# Fitting a nanobody to a YlxP-like protein

The nanobody covered a patch of a YlxP-like protein from Bacillota where a helix lay beside a β-sheet. This surface offered hydrophobic side chains, several acidic ones, and a strand with backbone groups available for hydrogen bonding.

Target sequence: MYVGVQEVTGRVIGSSSLKDKRRVIQSGLTRIKNKFNLSVAEVGHQDDRQWTTLAMAGVGSDKSIVEKELRGALRLLEETDGLMILDTDVTFV

Starting binder: QLQLVESGGGLVQAGGSMRLSCAASRNVYLDLVGWHRQAPGKQRELVAKILRDLTYYADSVKGRFTISRDNTKNTVYLQMNSLKVEDTAVYYCAAYLFDEWKWYWGQGTQVTVSS

Predicted structure:
């Protein structure tokens, strides 16, 4: 059994309000949920107008499949307009 | 395998300027590239990052440092102006390659700012 956790720190560029930040973040999270078998949430900076910490987790019997899902989700975030990724980390438990 | 080679460090007087270079062994425009620094006895800290045309600077260096790149040379630069003694550290180039899901680090270059 493999459990992979990916944490992503980023900044929403040009956000003028917390509502604007949350719209960008929720769009990214929804796309990840729709495409990948991952649990995903904003886990830090939820009340910050620009900053966000996102976490996602996958479970499976094959490590490479979990890795492929996490890599795909990260690429989807990198492609999100208005979001600049600043750091990312992956841990297998 | 990505190689990152820093150059341009050395000794400089406070108030002076210096430019660091990070030569990558391949194009890194679509990857997260940046500079970190570590002073003696302190934790390594982020200085600046560039991804495509977006940039980020730590508060301690905003307005004094500029990150830039020359994609024809696969090189990322850190222009450091108005240097302070507090900027003394080993500066590391680091890149996160999204397609490899991996961090790469250079060996570091020493920057020493004398009063």
């Amino acid at each position: 059994m493999y459990v992979g956790v990916q944490e992503v720190t980023g900044r929403v560029i040009g956000s003028s309000s917390l509502k604007d930040k949350r719209r960008v973040i929720q769009s990214g999270l929804t796309r990840i949920k729709n495409k990948f078998n991952l649990s995903v949430a904003e886990v830090g900076h939820q009340d910050d107008r620009q900053w966000t910490t996102l976490a996602m987790a996958g479970v499976g019997s094959d490590k490479s499949i979990v890795e492929k899902e996490l890599r795909g989700a990260l690429r989807l975030l990198e492609e999100t307009d208005g979001l600049m990724i600043l750091d990312t980390d992956v841990t297998f438990v | 395998q990505l190689q990152l080679v820093e150059s341009g460090g050395g000794l400089v007087q406070a108030g002076g300027s210096m430019r660091l270079s990070c030569a990558a062994s391949r194009n890194v425009y679509l990857d997260l590239v940046g500079w970190h620094r570590q002073a003696p006895g302190k934790q390594r800290e982020l200085v600046a990052k560039i991804l495509r045309d977006l940039t980020y600077y730590a508060d301690s260096v905003k307005g004094r440092f500029t990150i830039s790149r020359d994609n024809t040379k696969n090189t990322v630069y850190l222009q450091m102006n108005s240097l302070k003694v507090e900027d003394t550290a080993v500066y590391y180039c680091a890149a996160y390659l999204f397609d490899e899901w991996k961090w790469y680090w250079g060996q570091g270059t020493q920057v020493t700012v004398s009063s």

All structures and outcomes here were inferred by computation, and none was measured. Numbering is sequential along each chain and follows no antibody convention. Every swap was made in the binder, and each trial was compared with the parent sequence, meaning the best design so far.

## Trial 1

The binder received arginine in place of Leu51, which grazed target Glu78, Met84 and Ile85, and tyrosine in place of Trp101, which hydrogen-bonded to target Gln6 and lay against Glu67, Leu70, Arg71 and Val90. Predicted binding was far weaker, and the starting design remained the parent. No reliable pose emerged to show why.

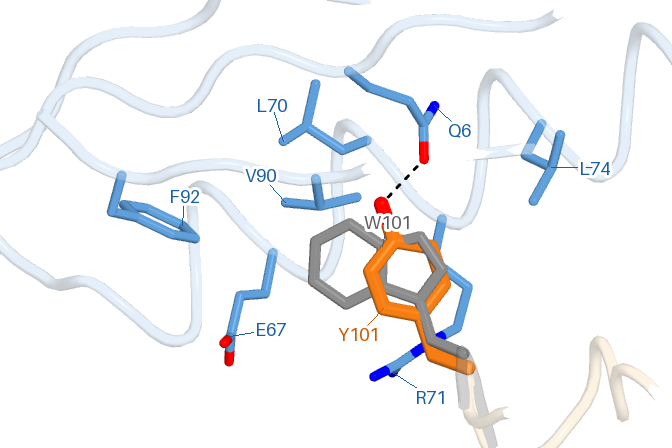
Tyrosine (orange) in place of Trp101 (gray), with target residues including Gln6, Leu70 and Val90 in blue. Each close-up shows one of several predicted models, with close polar atoms joined by dashes; the text goes by what most predictions agree on, which may be fewer bonds.

## Trial 2

Serine went in place of Leu32, which rested on target Leu86, and arginine in place of the loosely engaged Leu51. The modelled interface improved greatly, and both swaps entered the parent sequence.

In a shifted pose, binder Ser32 and Arg51 hydrogen-bonded to the target backbone at Leu86 and Ile85, respectively. Arg51 also formed a salt bridge with target Glu78, while binder Lys49 exchanged a backbone bond for a salt bridge with target Asp87. Polar side chains probably suited this strand and its acidic neighbours better than leucines, though neither swap was tested alone.

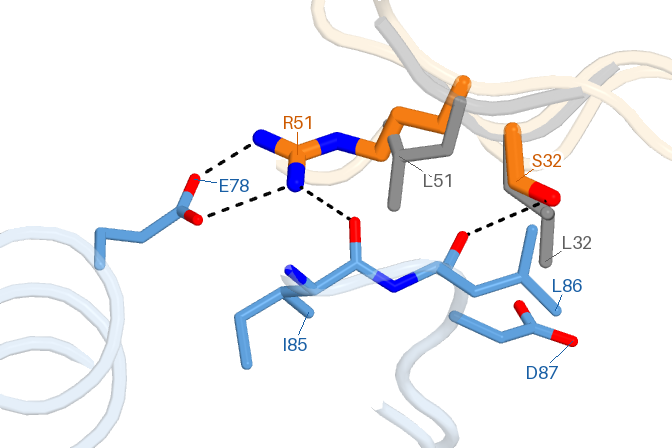
Serine in place of Leu32 and arginine in place of Leu51 near target Glu78, Ile85 and Leu86, with the old binder overlaid on the new pose.

## Trial 3

This trial put glutamine in place of Arg51, the partner of target Glu78, and isoleucine in place of Asp99, whose backbone bonded to target Arg71. The variant was a far poorer predicted binder. Its pose was uncertain, but losing the salt bridge may have contributed.

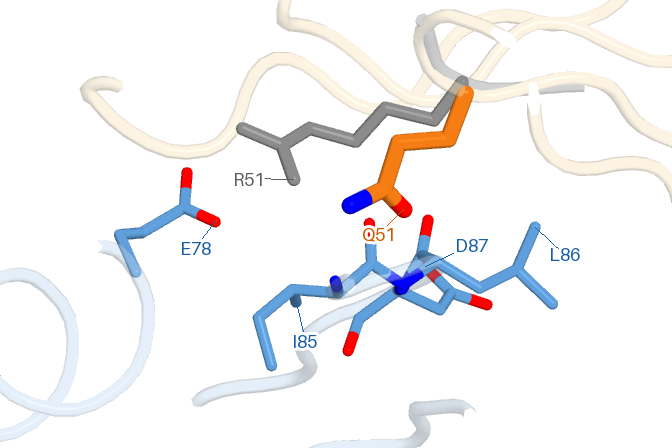
Glutamine in place of Arg51 near target Glu78 and Ile85, overlaid on the parent pose.

## Trial 4

The swaps were serine in place of Thr55, which brushed target Trp51, and arginine in place of Tyr56, which lay against target Trp51 and Leu86. The modelled interface deteriorated sharply. Arg56 kept those neighbours and bonded to target His45, while binder Tyr96 lost its bond to target Val90. These modest changes did not explain so large a loss.

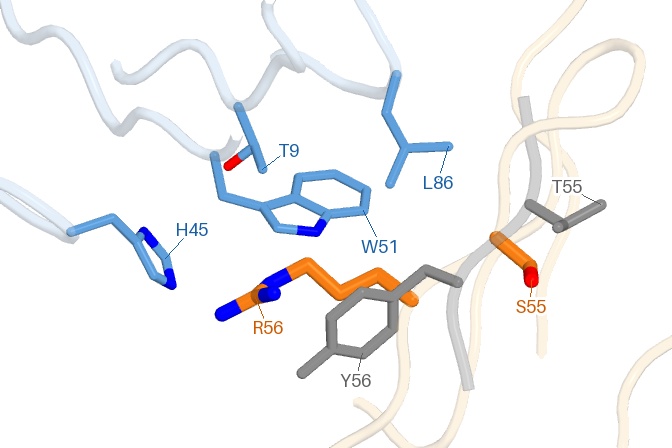
Serine in place of Thr55 and arginine in place of Tyr56 near target His45, Trp51 and Leu86.

## Trial 5

Leucine went in place of the peripheral Thr55, and tryptophan in place of Phe98, which nestled among target Leu74, Ile85, Asp87 and Thr88. Predicted binding was much weaker, with no dependable pose. The larger ring may have been hard to accommodate.

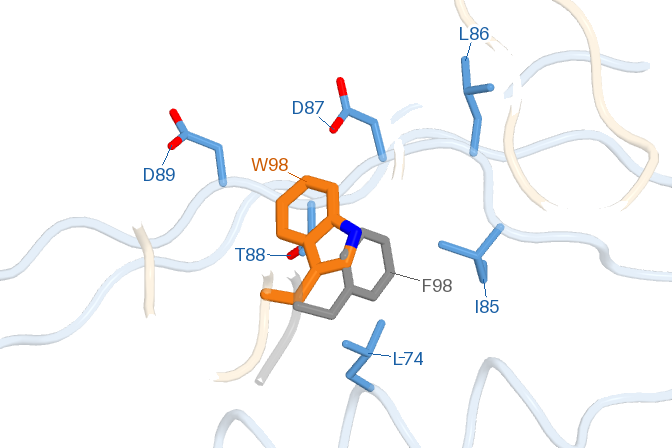
Tryptophan in place of Phe98 near target Leu74 and Ile85, overlaid on the parent pose.

## Trial 6

The binder took tyrosine in place of Arg51, which bonded to target Glu78 and Ile85, and phenylalanine in place of Trp101, which leaned on the target helix. It became a far poorer predicted binder and could not be placed reliably. Lost charge and a smaller ring were both plausible causes.

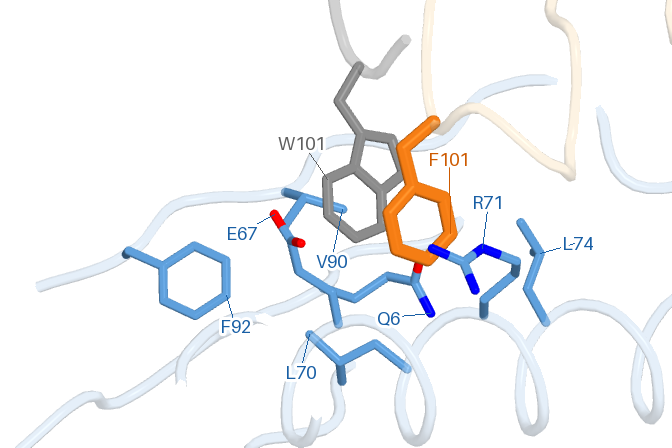
Phenylalanine in place of Trp101 near target Leu70, Arg71 and Val90.

## Trial 7

Lysine stood in place of Ser32, which bonded to the target backbone, and aspartate in place of Leu54, which touched target Arg11, Trp51, Met84 and Leu86. The modelled interface deteriorated greatly, leaving the pose unresolved. Lysine may have crowded the strand, or aspartate may have been ill-suited to largely hydrophobic neighbours.

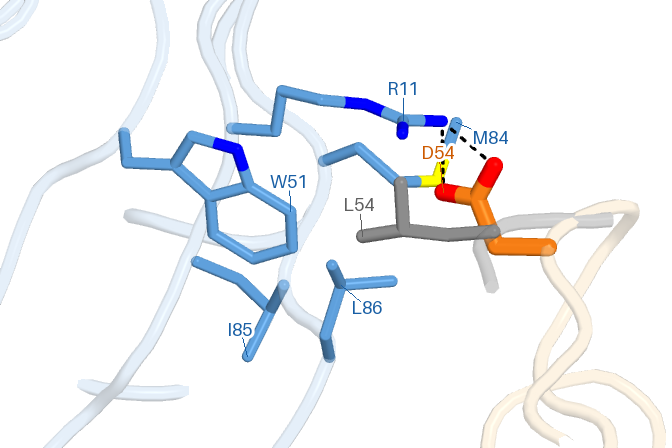
Aspartate in place of Leu54 near target Arg11, Trp51 and Met84.

## Trial 8

Serine in place of Arg51, the partner of target Glu78, accompanied phenylalanine in place of Trp101, which spanned the target helix and Val90. Predicted binding was far weaker, without a settled pose. Small serine fared like bulky tyrosine in trial 6, so crowding at binder position 51 seemed an insufficient explanation.

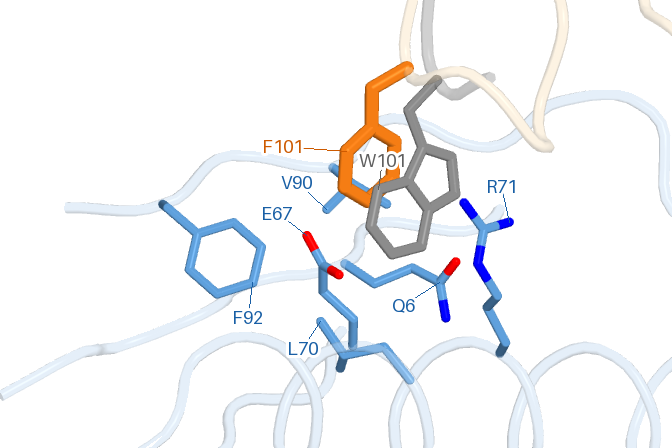
Phenylalanine in place of Trp101 near target Glu67 and Val90, overlaid on the parent pose.

## Trial 9

This trial put threonine in place of Tyr96, which contacted target Thr88, Asp89 and Val90, and aspartate in place of Trp101, a neighbour of target Glu67 and Leu70. A much poorer predicted binder resulted. No trustworthy pose emerged, but removing two aromatic rings probably cost packing.

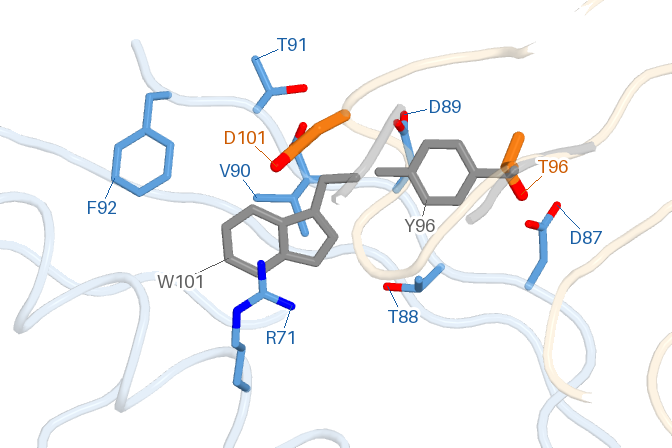
Threonine in place of Tyr96 and aspartate in place of Trp101 near target Arg71, Thr88 and Val90, overlaid on the parent pose.

## Trial 10

Tyrosine went in place of Trp101, which lay along the target helix, and arginine in place of Lys102, which made no lasting contact. The modelled interface deteriorated severely. Tyr101 bonded to target Gln6 and kept Arg71 and Val90 but lost Glu67 and Leu70, while binder Arg102 stayed unengaged. Reduced helix coverage was the likelier cause.

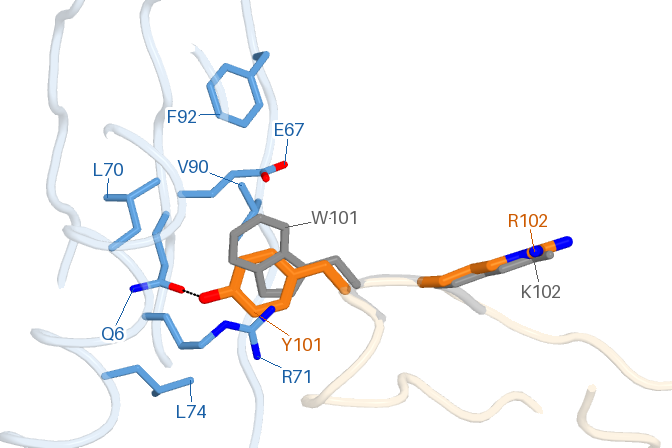
Tyrosine in place of Trp101 and arginine in place of Lys102, with target Gln6, Glu67, Leu70 and Arg71.

## Trial 11

The swaps were threonine in place of Lys49 and tyrosine in place of Arg51, residues that paired with target Asp87 and Glu78, respectively. Predicted binding became far weaker. The pose was uncertain, although neither neutral replacement could have kept its salt bridge.

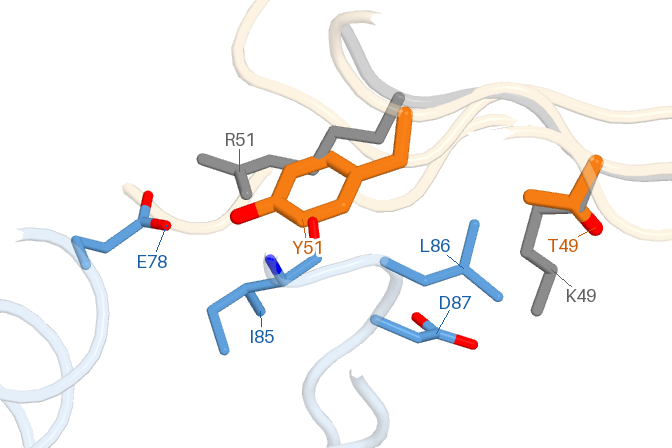
Threonine in place of Lys49 and tyrosine in place of Arg51 near target Glu78 and Asp87, overlaid on the parent pose.

## Trial 12

The binder received lysine in place of Ser32, which bonded to target Leu86, and isoleucine in place of the helix-facing Trp101. It was a far poorer predicted binder, with no reliable placement. Added bulk at the strand or lost bulk at the helix could have been responsible.

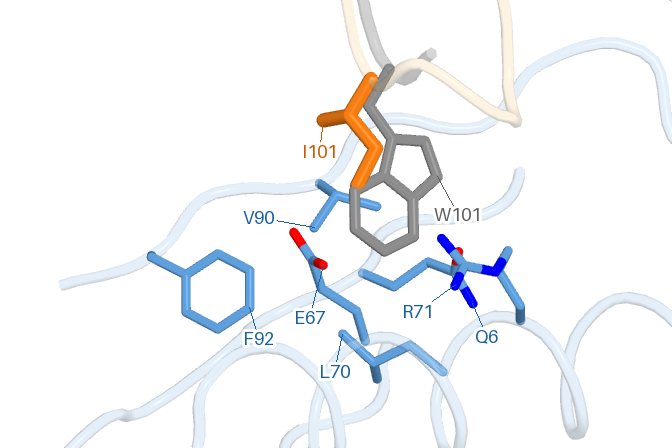
Isoleucine in place of Trp101 near target Leu70, Arg71 and Val90.

## Trial 13

Phenylalanine went in place of Arg51, the partner of target Glu78, and asparagine in place of Phe98, which touched target Leu74 and Ile85. The modelled interface deteriorated greatly, and the pose was undetermined. Each swap plausibly mismatched its surroundings, offering a nonpolar ring to an acid and an amide to hydrophobic side chains.

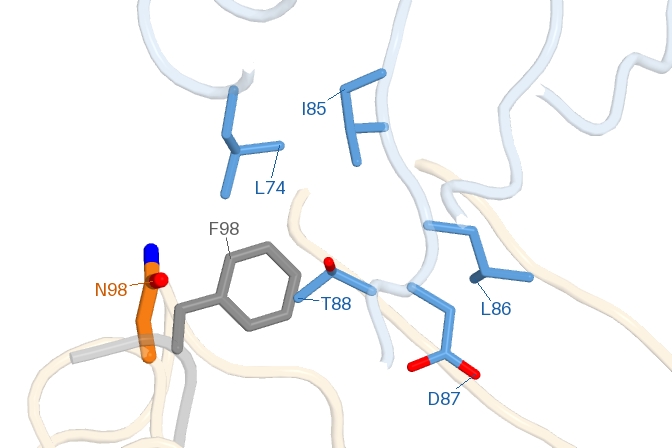
Asparagine in place of Phe98 near target Leu74 and Ile85, overlaid on the parent pose.

## Trial 14

This trial put phenylalanine in place of Tyr96, which touched target Thr88 and Asp89 and bonded to the Val90 backbone, and arginine in place of Trp103, which had no persistent contact in the parent. Predicted binding was stronger, and both swaps were carried forward.

Phe96 kept only target Thr88, but binder Arg103 formed salt bridges with target Asp87 and Asp89 and bonded to the Thr88 backbone. Binder Ser32 and Tyr56 gained hydrogen bonds to target Asp87 and His45, respectively. Charge pairing with the acidic strand probably helped, although the two swaps were not separated.

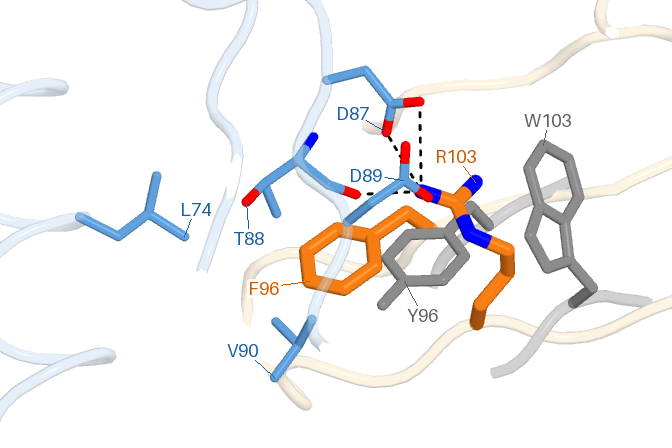
Phenylalanine in place of Tyr96 and arginine in place of Trp103 near target Asp87, Thr88 and Asp89.

## Trial 15

Lysine in place of Ser32, now bonded to target Leu86 and Asp87, accompanied aspartate in place of Trp101, which contacted target Gln6, Val90 and the helix. Predicted binding was much weaker, with no dependable pose. Crowding by lysine, lost ring packing or repulsion from target Glu67 may have contributed.

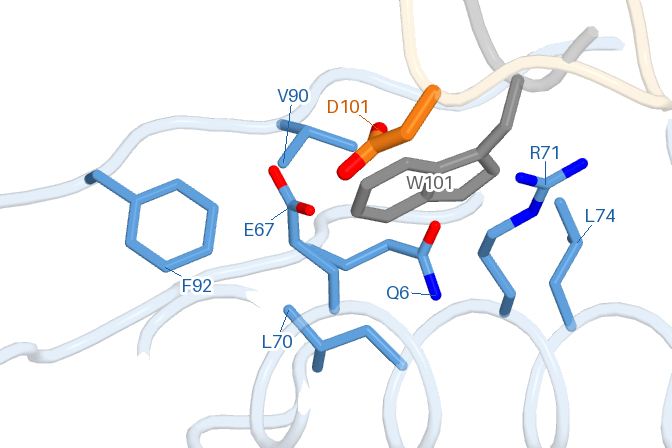
Aspartate in place of Trp101 near target Glu67 and Arg71, overlaid on the parent pose.

## Trial 16

The binder took arginine in place of Leu30, which had no stable contact, and leucine in place of Ser32, which bonded to target Leu86 and Asp87. The modelled interface deteriorated sharply. Arg30 stayed unengaged, Leu32 touched both target residues without hydrogen bonding, and binder Tyr56 lost target His45. The strand appeared to favor a small polar partner.

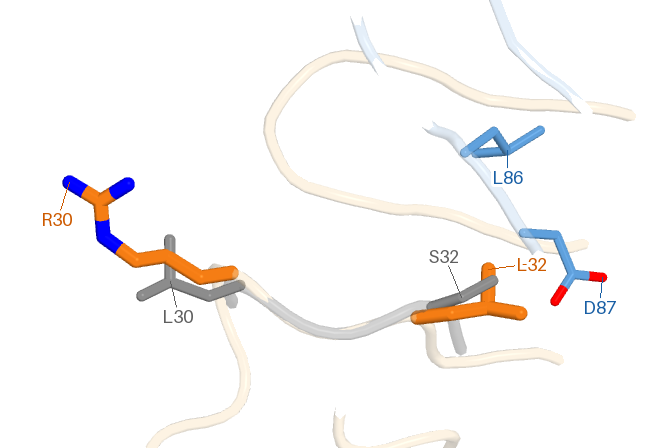
Arginine in place of Leu30 and leucine in place of Ser32, with target Leu86 and Asp87.

## Trial 17

Glutamine went in place of both Leu54, which touched target Arg11, Met84 and Leu86, and Tyr56, which contacted target His45, Trp51 and Leu86. Predicted binding was essentially unchanged, and the parent sequence was kept. Gln54 hydrogen-bonded to target Arg11 and retained Met84, while binder Gln56 retained target Trp51 and Leu86. The new bond may have offset the lost contacts.

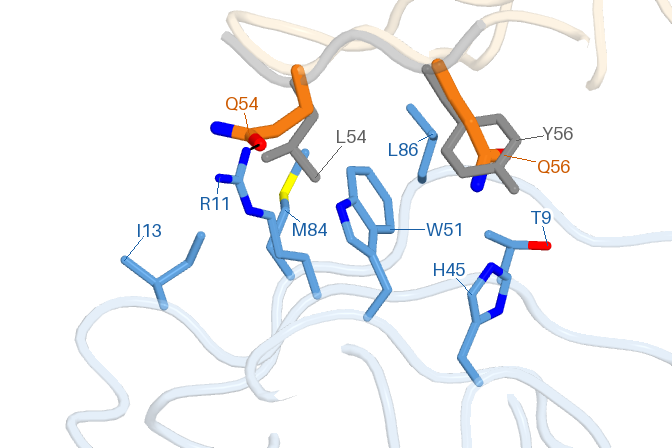
Glutamine in place of Leu54 and Tyr56 near target Arg11, Trp51 and Met84.

## Trial 18

The swaps were methionine in place of Phe96, which rested on target Thr88, and asparagine in place of Trp101, which contacted target Gln6, Val90 and the helix. The variant was a poorer predicted binder. Met96 kept its contact, whereas Asn101 reached only target Val90, suggesting that lost helix packing mattered.

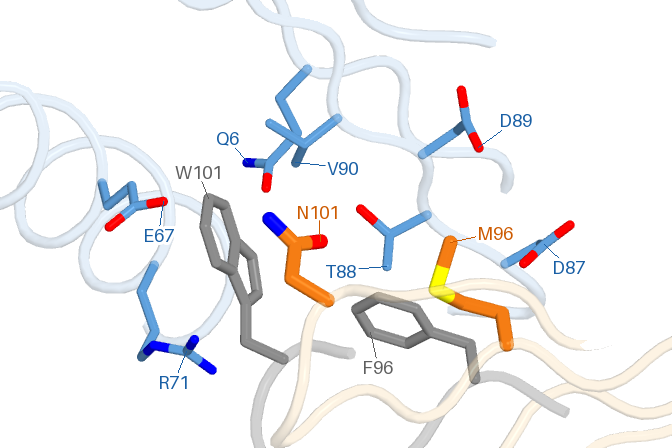
Methionine in place of Phe96 and asparagine in place of Trp101 near target Arg71, Thr88 and Val90.

## Trial 19

Isoleucine stood in place of both Leu54, beside target Arg11, Met84 and Leu86, and Phe98, against target Leu74, Glu78, Ile85 and Asp87. The modelled interface deteriorated. Ile54 exchanged target Leu86 for Trp51, while binder Ile98 only skimmed target Leu74 and Glu78, probably lacking the ring's reach.

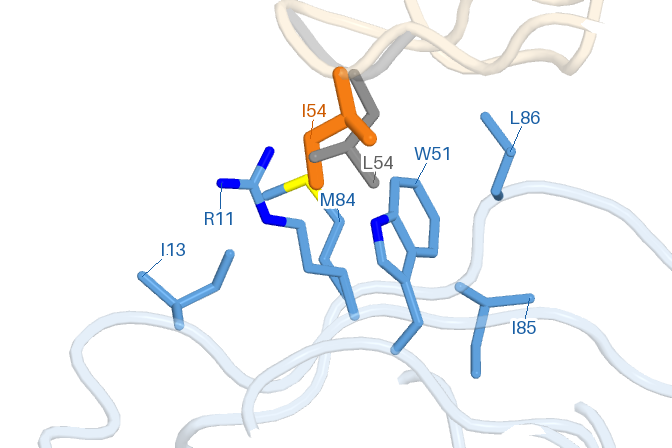
Isoleucine in place of Leu54 near target Arg11, Trp51 and Met84.

## The final design and the target's preferences

The best design came from trial 14 and carried Ser32, Arg51, Phe96 and Arg103. It was a far better predicted binder than the start, with a confidently modelled interface.

Final binder: QLQLVESGGGLVQAGGSMRLSCAASRNVYLDSVGWHRQAPGKQRELVAKIRRDLTYYADSVKGRFTISRDNTKNTVYLQMNSLKVEDTAVYYCAAFLFDEWKRYWGQGTQVTVSS

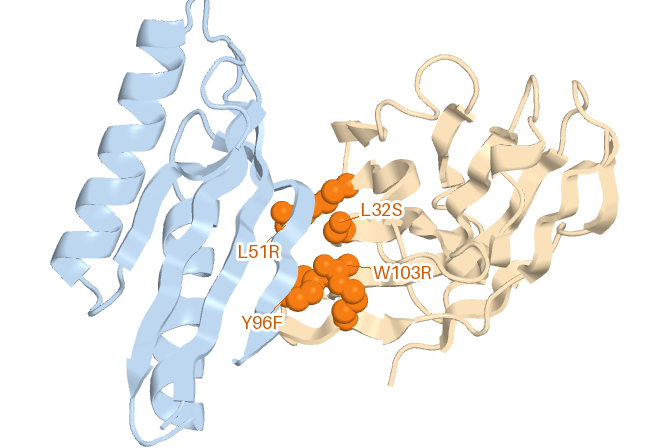
The final complex, with the target pale blue, the binder pale orange and side chains differing from the start as orange spheres.

The predictions favored positive charges facing the target's acids: binder Arg51 at target Glu78, and binder Lys49 and Arg103 at target Asp87 and Asp89. They also favored hydrogen bonds to the strand's backbone, supplied by both arginines and the small Ser32. Against the helix, they preferred the binder's aromatic Phe98 and Trp101. Binder positions 54 and 56 accepted a pair of glutamines, although variants with a charge at either fared badly.

Because swaps came in pairs, these preferences remained inferences. On that evidence, the predictions favored avoiding bulky side chains at binder position 32, neutral ones at 49 and 51, and replacements for the rings at 98 and 101.